The starting design, an 81-residue helical minibinder, lay with its first helix across a YqcC-like domain-containing protein from Colwelliaceae.

Target sequence: MMIKTDPEHISTLLADLAFELKSLNLWQIPQPSAAELSSNAPFCCDTLAFGQWLQFIFIPKITMMIHQQQSLPTKISLTPMAEEAFTHLSTSAKPLIDVIQKIDKALAEKVSKGE

Starting binder sequence: SEEEEAKAIEKELYIKAMMLRQQIELLGLELSDEEILKAFQEIAKAVIKRMAPPENVEKFLKIFSPEKLKEIIEKAKRKFQ

Computed backbone of the complex, before any changes:
């Protein structure tokens, strides 16, 4: 039997991700300026920290894909970035990294197990 | 020191290389190795200008040559298997 990614499960994990980002004061209010989001360098990678990328790019994109019933990405792995970007937070970041690991696992589960 | 500055810049570039790879996947794009390197060169230029003291910017642009940036891209790629 093939195991498919569950959009409701992913939506729950995205909410958990937002909660953990807020808990660590990594959730920015107000939004970055239009200039920061429209950087001349590709894909806003030069202007956004990883936490900002999660908040302003990743979460909205996956949420939109779920609402539009689009196939979710198969090759996303957020954990390596989280481990590098959040080292300065040590054990305080553990709940955030745990949620990120769950997201990586859930997105990977759309891969068929019934070869 | 310049050595500490270079290490900090390299760590940031490593994170940015991973972010670029994931952004490409998130957008469903298919970029060639040359297109990825060109994009990463622009990212690296911006990072260096932001993080380096002005007097060291030109030096770090030489240190983070295309060959060095390819190494960072490959290191980032290996994290994703």

Along that helix, Met19, Gln22, Gln23 and Leu26 covered a largely hydrophobic target surface that included Phe50, Trp53, Phe58, Ile76 and Met81. Binder leucines 20, 27, 29 and 31 gathered around Phe43 in a target loop, while the second and fourth helices reached target Asp46 and Pro80, respectively. All structures and binding effects described here were computed and await experimental testing.

The first variant, I15K+E25D+L27V+L31W, had much lower predicted affinity than the starting design, which served as the template. It could not be placed reliably on the target. Charge at binder position 15, formerly against target Glu84 and Ala85, may have contributed, as may reshaping the leucine cluster around target Phe43.

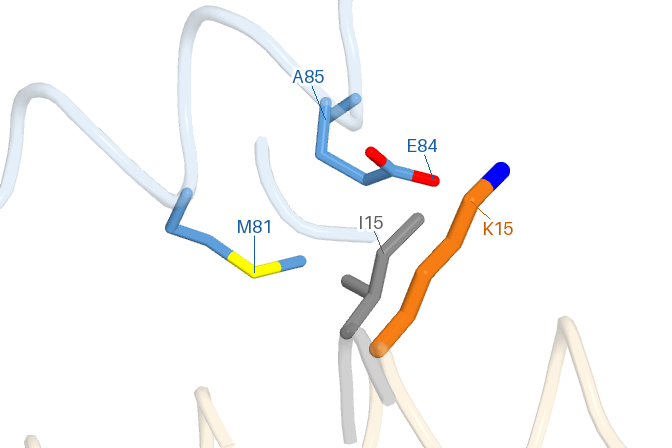
I15K, with the old side chain in gray, the new in orange, and target Met81, Glu84 and Ala85 in blue. Throughout, dashed lines are the polar contacts of just the one model drawn; the description keeps to bonds found in a majority of the models.

K11H+L26F+L31G+A39G greatly reduced predicted binding. Binder His11 hydrogen-bonded to target Glu84, and the new phenylalanine additionally reached target Ile57, Pro73 and Ile76. The glycines, however, gave up contacts with target Phe43 and Pro42, losses that may have outweighed those gains.

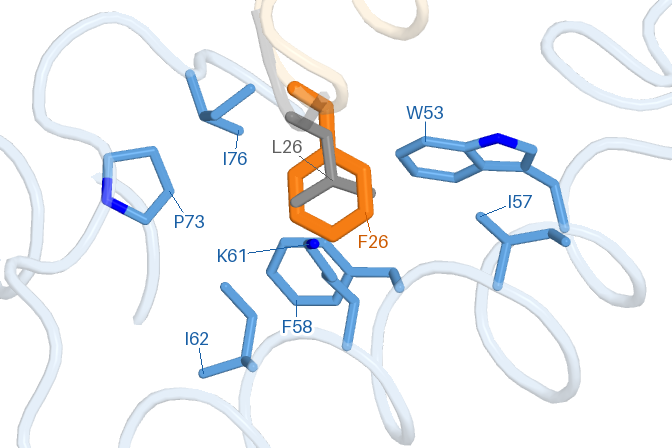
L26F among target Trp53, Ile57, Phe58 and Ile76.

E25D+L31F was a poorer predicted binder. Binder Phe31 still met target Phe43, but the shorter acid at position 25 scarcely reached target Lys75, suggesting that length mattered there.

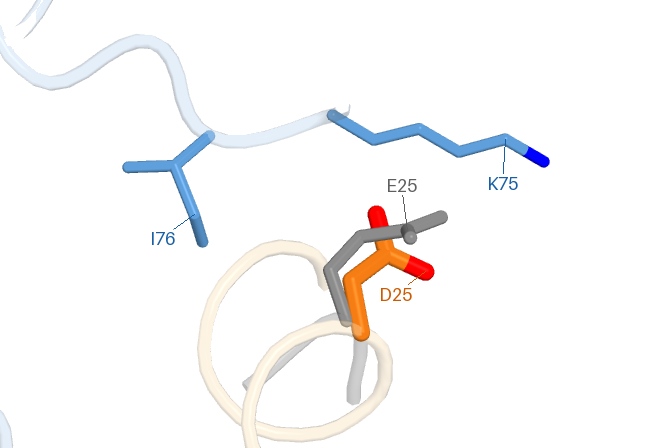
E25D beside target Lys75 and Ile76.

E42K+A46T, in the second helix, raised predicted affinity and became the template. Binder Lys42 rested against target Pro42, which the glutamate had only grazed, and threonine retained alanine's contact with target Asp46. Binder Gln23 also gained a hydrogen bond to the backbone of target Phe43. Together, the substitutions may have seated the binder better against this loop.

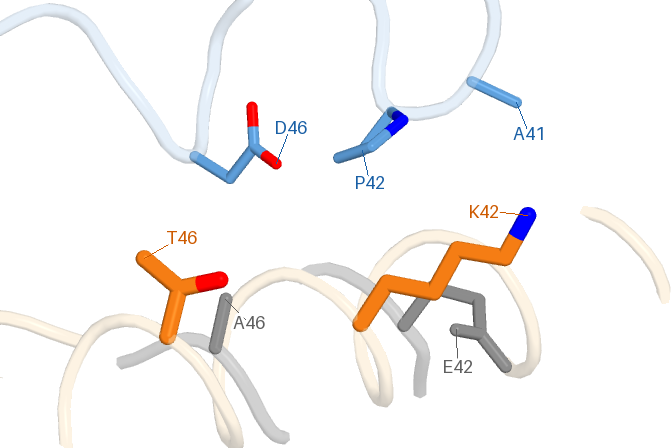
E42K+A46T with target Ala41, Pro42 and Asp46.

K11I+L26N+L31A+K79P was predicted to bind far more weakly than the new template, and no dependable arrangement emerged. Polar asparagine replaced a leucine that had lain against target Trp53 and Phe58, alanine shortened a neighbour of target Phe43, and proline risked distorting the fourth helix.

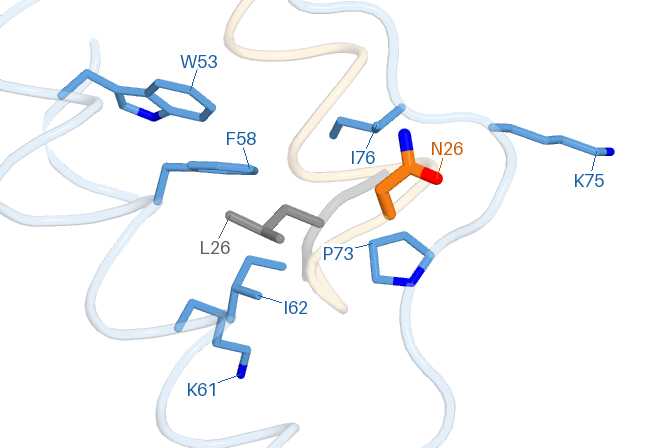
L26N with target Trp53, Phe58 and Lys61.

With E25W+L26N+L27F+I43M, predicted affinity was much lower. The binder shifted: its Trp25 lost target Lys75 and Ile76, and its Asn26 left target Trp53, Phe58 and Lys61 for Pro73. Positions 27 and 43 stayed engaged, but apparently could not make up for these losses.

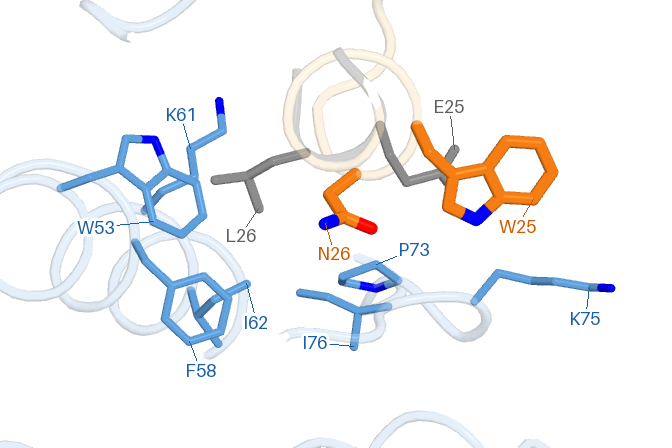
L26N+E25W near target Trp53, Phe58, Pro73 and Lys75.

Predicted binding fell sharply for K16Q+M19K+Q22H+Q23L, whose position on the target was uncertain. Binder Lys16, Gln22 and Gln23 had all hydrogen-bonded to the target backbone. Replacing them while putting a charge where methionine had met target Phe50, Trp53 and Met81 probably disrupted the centre of the interface.

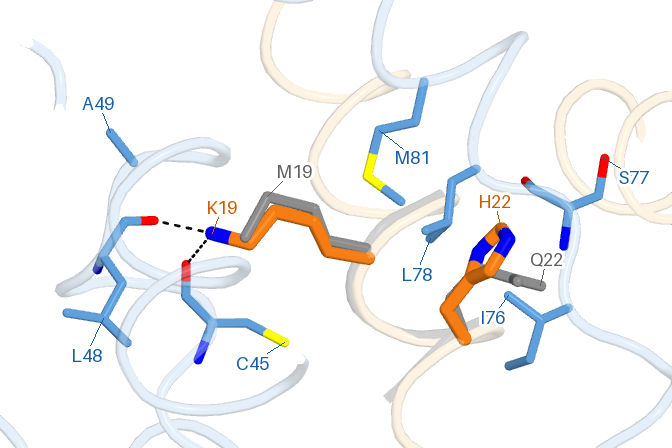
M19K+Q22H with target Ala49, Ile76, Ser77 and Met81.

Q22L+L26F left predicted binding essentially unchanged, and the template was kept. Binder Leu22 lacked glutamine's hydrogen bond to the target Ser77 backbone but added contacts with target Phe50, Trp53 and Leu78. Binder Phe26 extended to target Ile57, Ile62 and Ile76. Broader hydrophobic packing may have offset the missing bond.

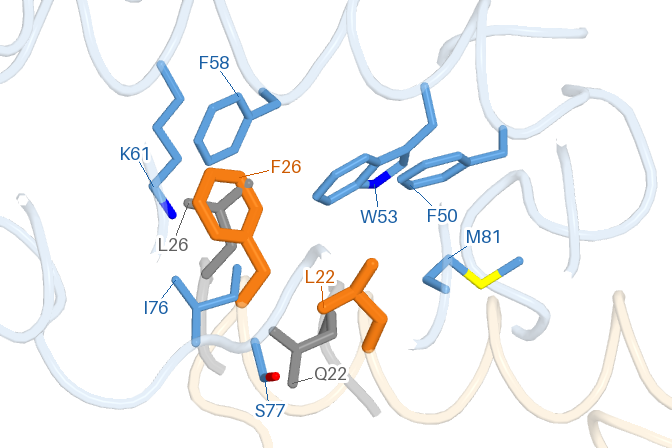
Q22L+L26F among target Phe50, Trp53, Phe58 and Ser77.

M19K+Q22N+Q23P+K79E was a far poorer predicted binder, with no trustworthy model of the complex. Lysine again replaced the methionine facing the target's aromatic residues. Proline removed the side chain that hydrogen-bonded to target Phe43 and Trp53, and probably strained the first helix.

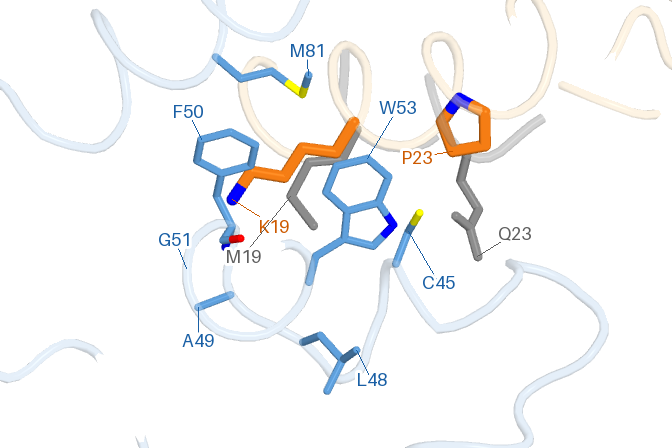
M19K+Q23P, superimposed on the template's pose, with target Phe50, Trp53 and Met81.

For K11R+Q23N+L29F+K42R, predicted affinity was lower. Binder Arg11 formed a salt bridge with target Glu84, and binder Asn23 preserved glutamine's hydrogen bonds. Yet position 23 lost its packing against target Phe43, which position 29 retained, and binder Arg42 and Ile43 both left target Pro42. A looser fit around the loop was a plausible cause.

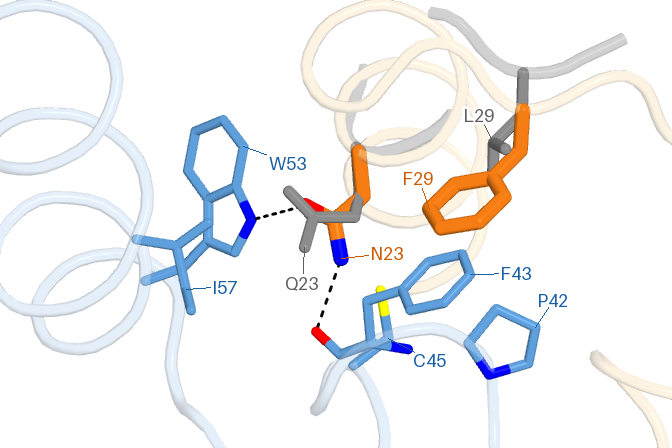
Q23N+L29F around target Pro42, Phe43 and Trp53.

M18V+Q22N+E25L+A39G was predicted to bind much more weakly. Binder Val18 kept target Met81 but lost Pro80 and Glu84, and glycine again surrendered target Pro42. The hydrogen bond to target Ser77 and contact with target Lys75 survived, pointing to lost packing as a likely cost.

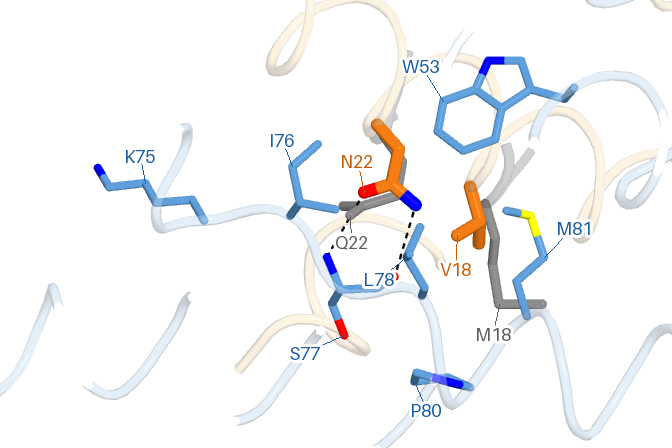
Q22N+M18V with target Ser77, Pro80 and Met81.

I43T+F80V made little difference to predicted affinity and was not carried forward. Binder Thr43 held only target Asp46, releasing Pro42 and Cys45, while binder Val80 kept target Pro80 but not Ser77. These flanking positions seemed to tolerate smaller side chains, perhaps helped by new first-helix contacts with target Cys45 and Trp53.

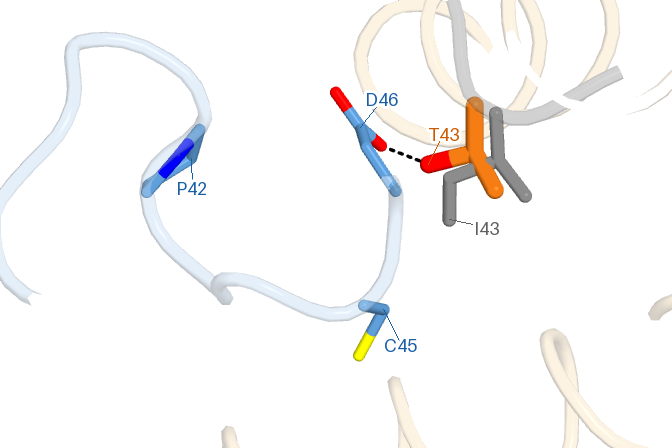
I43T beside target Pro42, Cys45 and Asp46.

Y14L+Q23M+I73V+F80L improved predicted binding and became the template. Binder Met23 gave up glutamine's hydrogen bonds but lay against target Phe43, Trp53 and, newly, Ile57, surroundings suited to a flexible nonpolar chain. Positions 14 and 80 kept their partners, position 73 remained outside the interface, and binder Lys11 gained a hydrogen bond to the target Glu84 backbone. No single substitution could be credited.

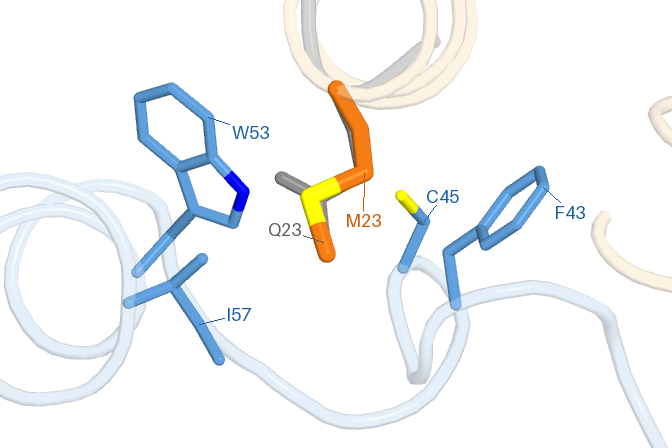
Q23M among target Phe43, Cys45, Trp53 and Ile57.

Against this template, L14V+Q22E had much lower predicted affinity. Binder Val14 no longer reached target Glu84, whose contacts with binder Lys11 and Lys79 also diminished. Binder Glu22 kept the hydrogen bond to target Ser77 but lost target Trp53, and its charge may have been costly on this nonpolar surface.

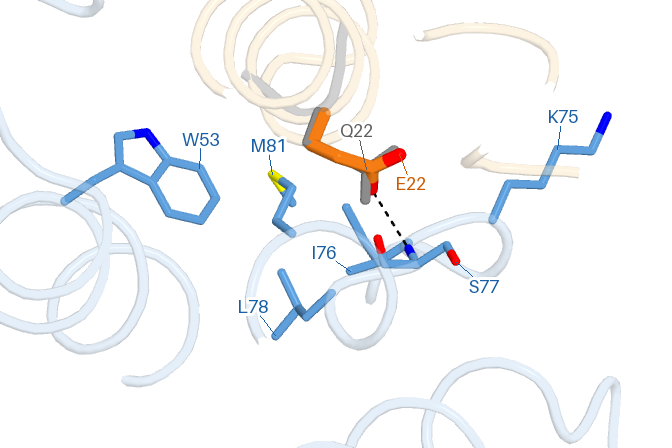
Q22E with target Trp53, Ile76, Ser77 and Met81.

Predicted binding was greatly reduced by L20F+Q22R+M23L+E25K. Binder Phe20 touched more of the target loop, and binder Lys25 hydrogen-bonded to the target backbone. However, binder Arg22 moved its hydrogen bond from target Ser77 to Ile76 and left target Trp53, while binder Leu23 missed target Ile57. The added contacts apparently did not compensate for an altered centre.

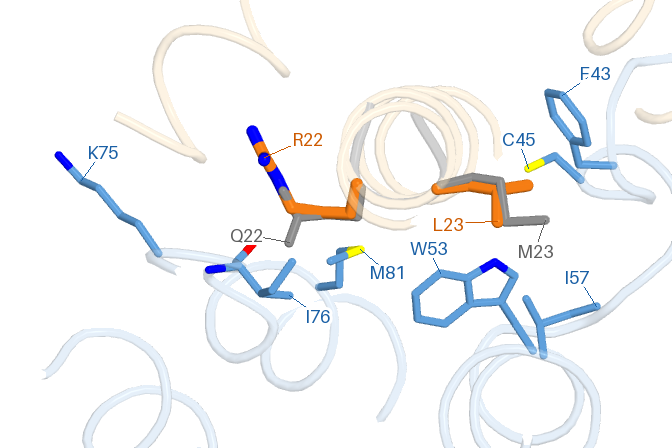
Q22R+M23L near target Phe43, Trp53, Ile57 and Ile76.

K16L+M18I+L20F+L29A gave a much poorer predicted binder that could not be positioned with confidence. Leucine could not reproduce the hydrogen bonds from binder Lys16 to the backbone of target Cys45 and Leu48, and the other substitutions altered side chains facing target Met81 and Phe43. Their separate effects were unresolved.

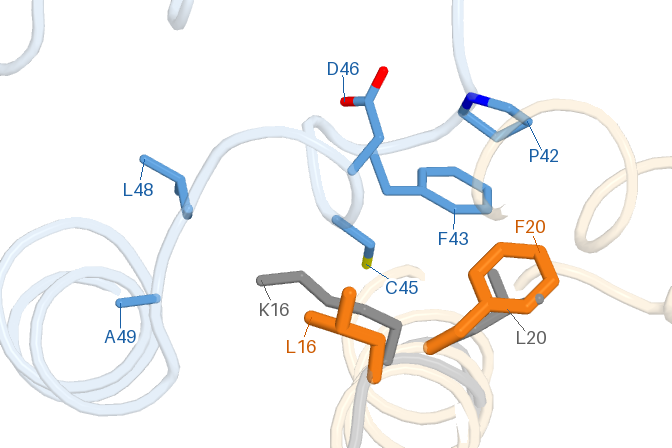
K16L+L20F, superimposed on the template's pose, with target Phe43, Cys45 and Leu48.

The best design overall was therefore Y14L+Q23M+E42K+A46T+I73V+F80L, predicted to bind far more tightly than the starting design. In its confidently modelled interface, binder Thr46 hydrogen-bonded to target Asp46, and binder Lys79 formed a salt bridge with target Glu84.

Final binder sequence: SEEEEAKAIEKELLIKAMMLRQMIELLGLELSDEEILKAFQKIAKTVIKRMAPPENVEKFLKIFSPEKLKEIVEKAKRKLQ

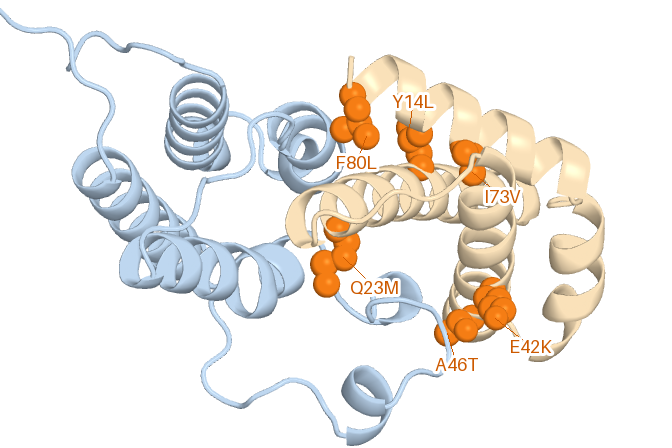
The final complex, with the target in pale blue, the binder in pale orange, and side chains differing from the start as orange spheres.

Taken together, the predictions favoured a binder whose first helix covered the target surface around Trp53 and Met81 with nonpolar side chains: methionines at 18, 19 and 23, and leucine at 26. Binder Lys16 and Gln22 supplied hydrogen bonds to the target backbone, although Leu22 was tolerated alongside Phe26. The preferred design also kept leucines around target Phe43, Glu25 beside target Lys75, and Ala39 against target Pro42, with Lys42 and Thr46 in its second helix. Binder positions 43 and 80 accepted smaller residues. Disfavoured variants carried charge at 19 or 22, asparagine at 26, proline within a helix, or glycine in place of a contacting side chain, though each of these was tested only in combination with other substitutions.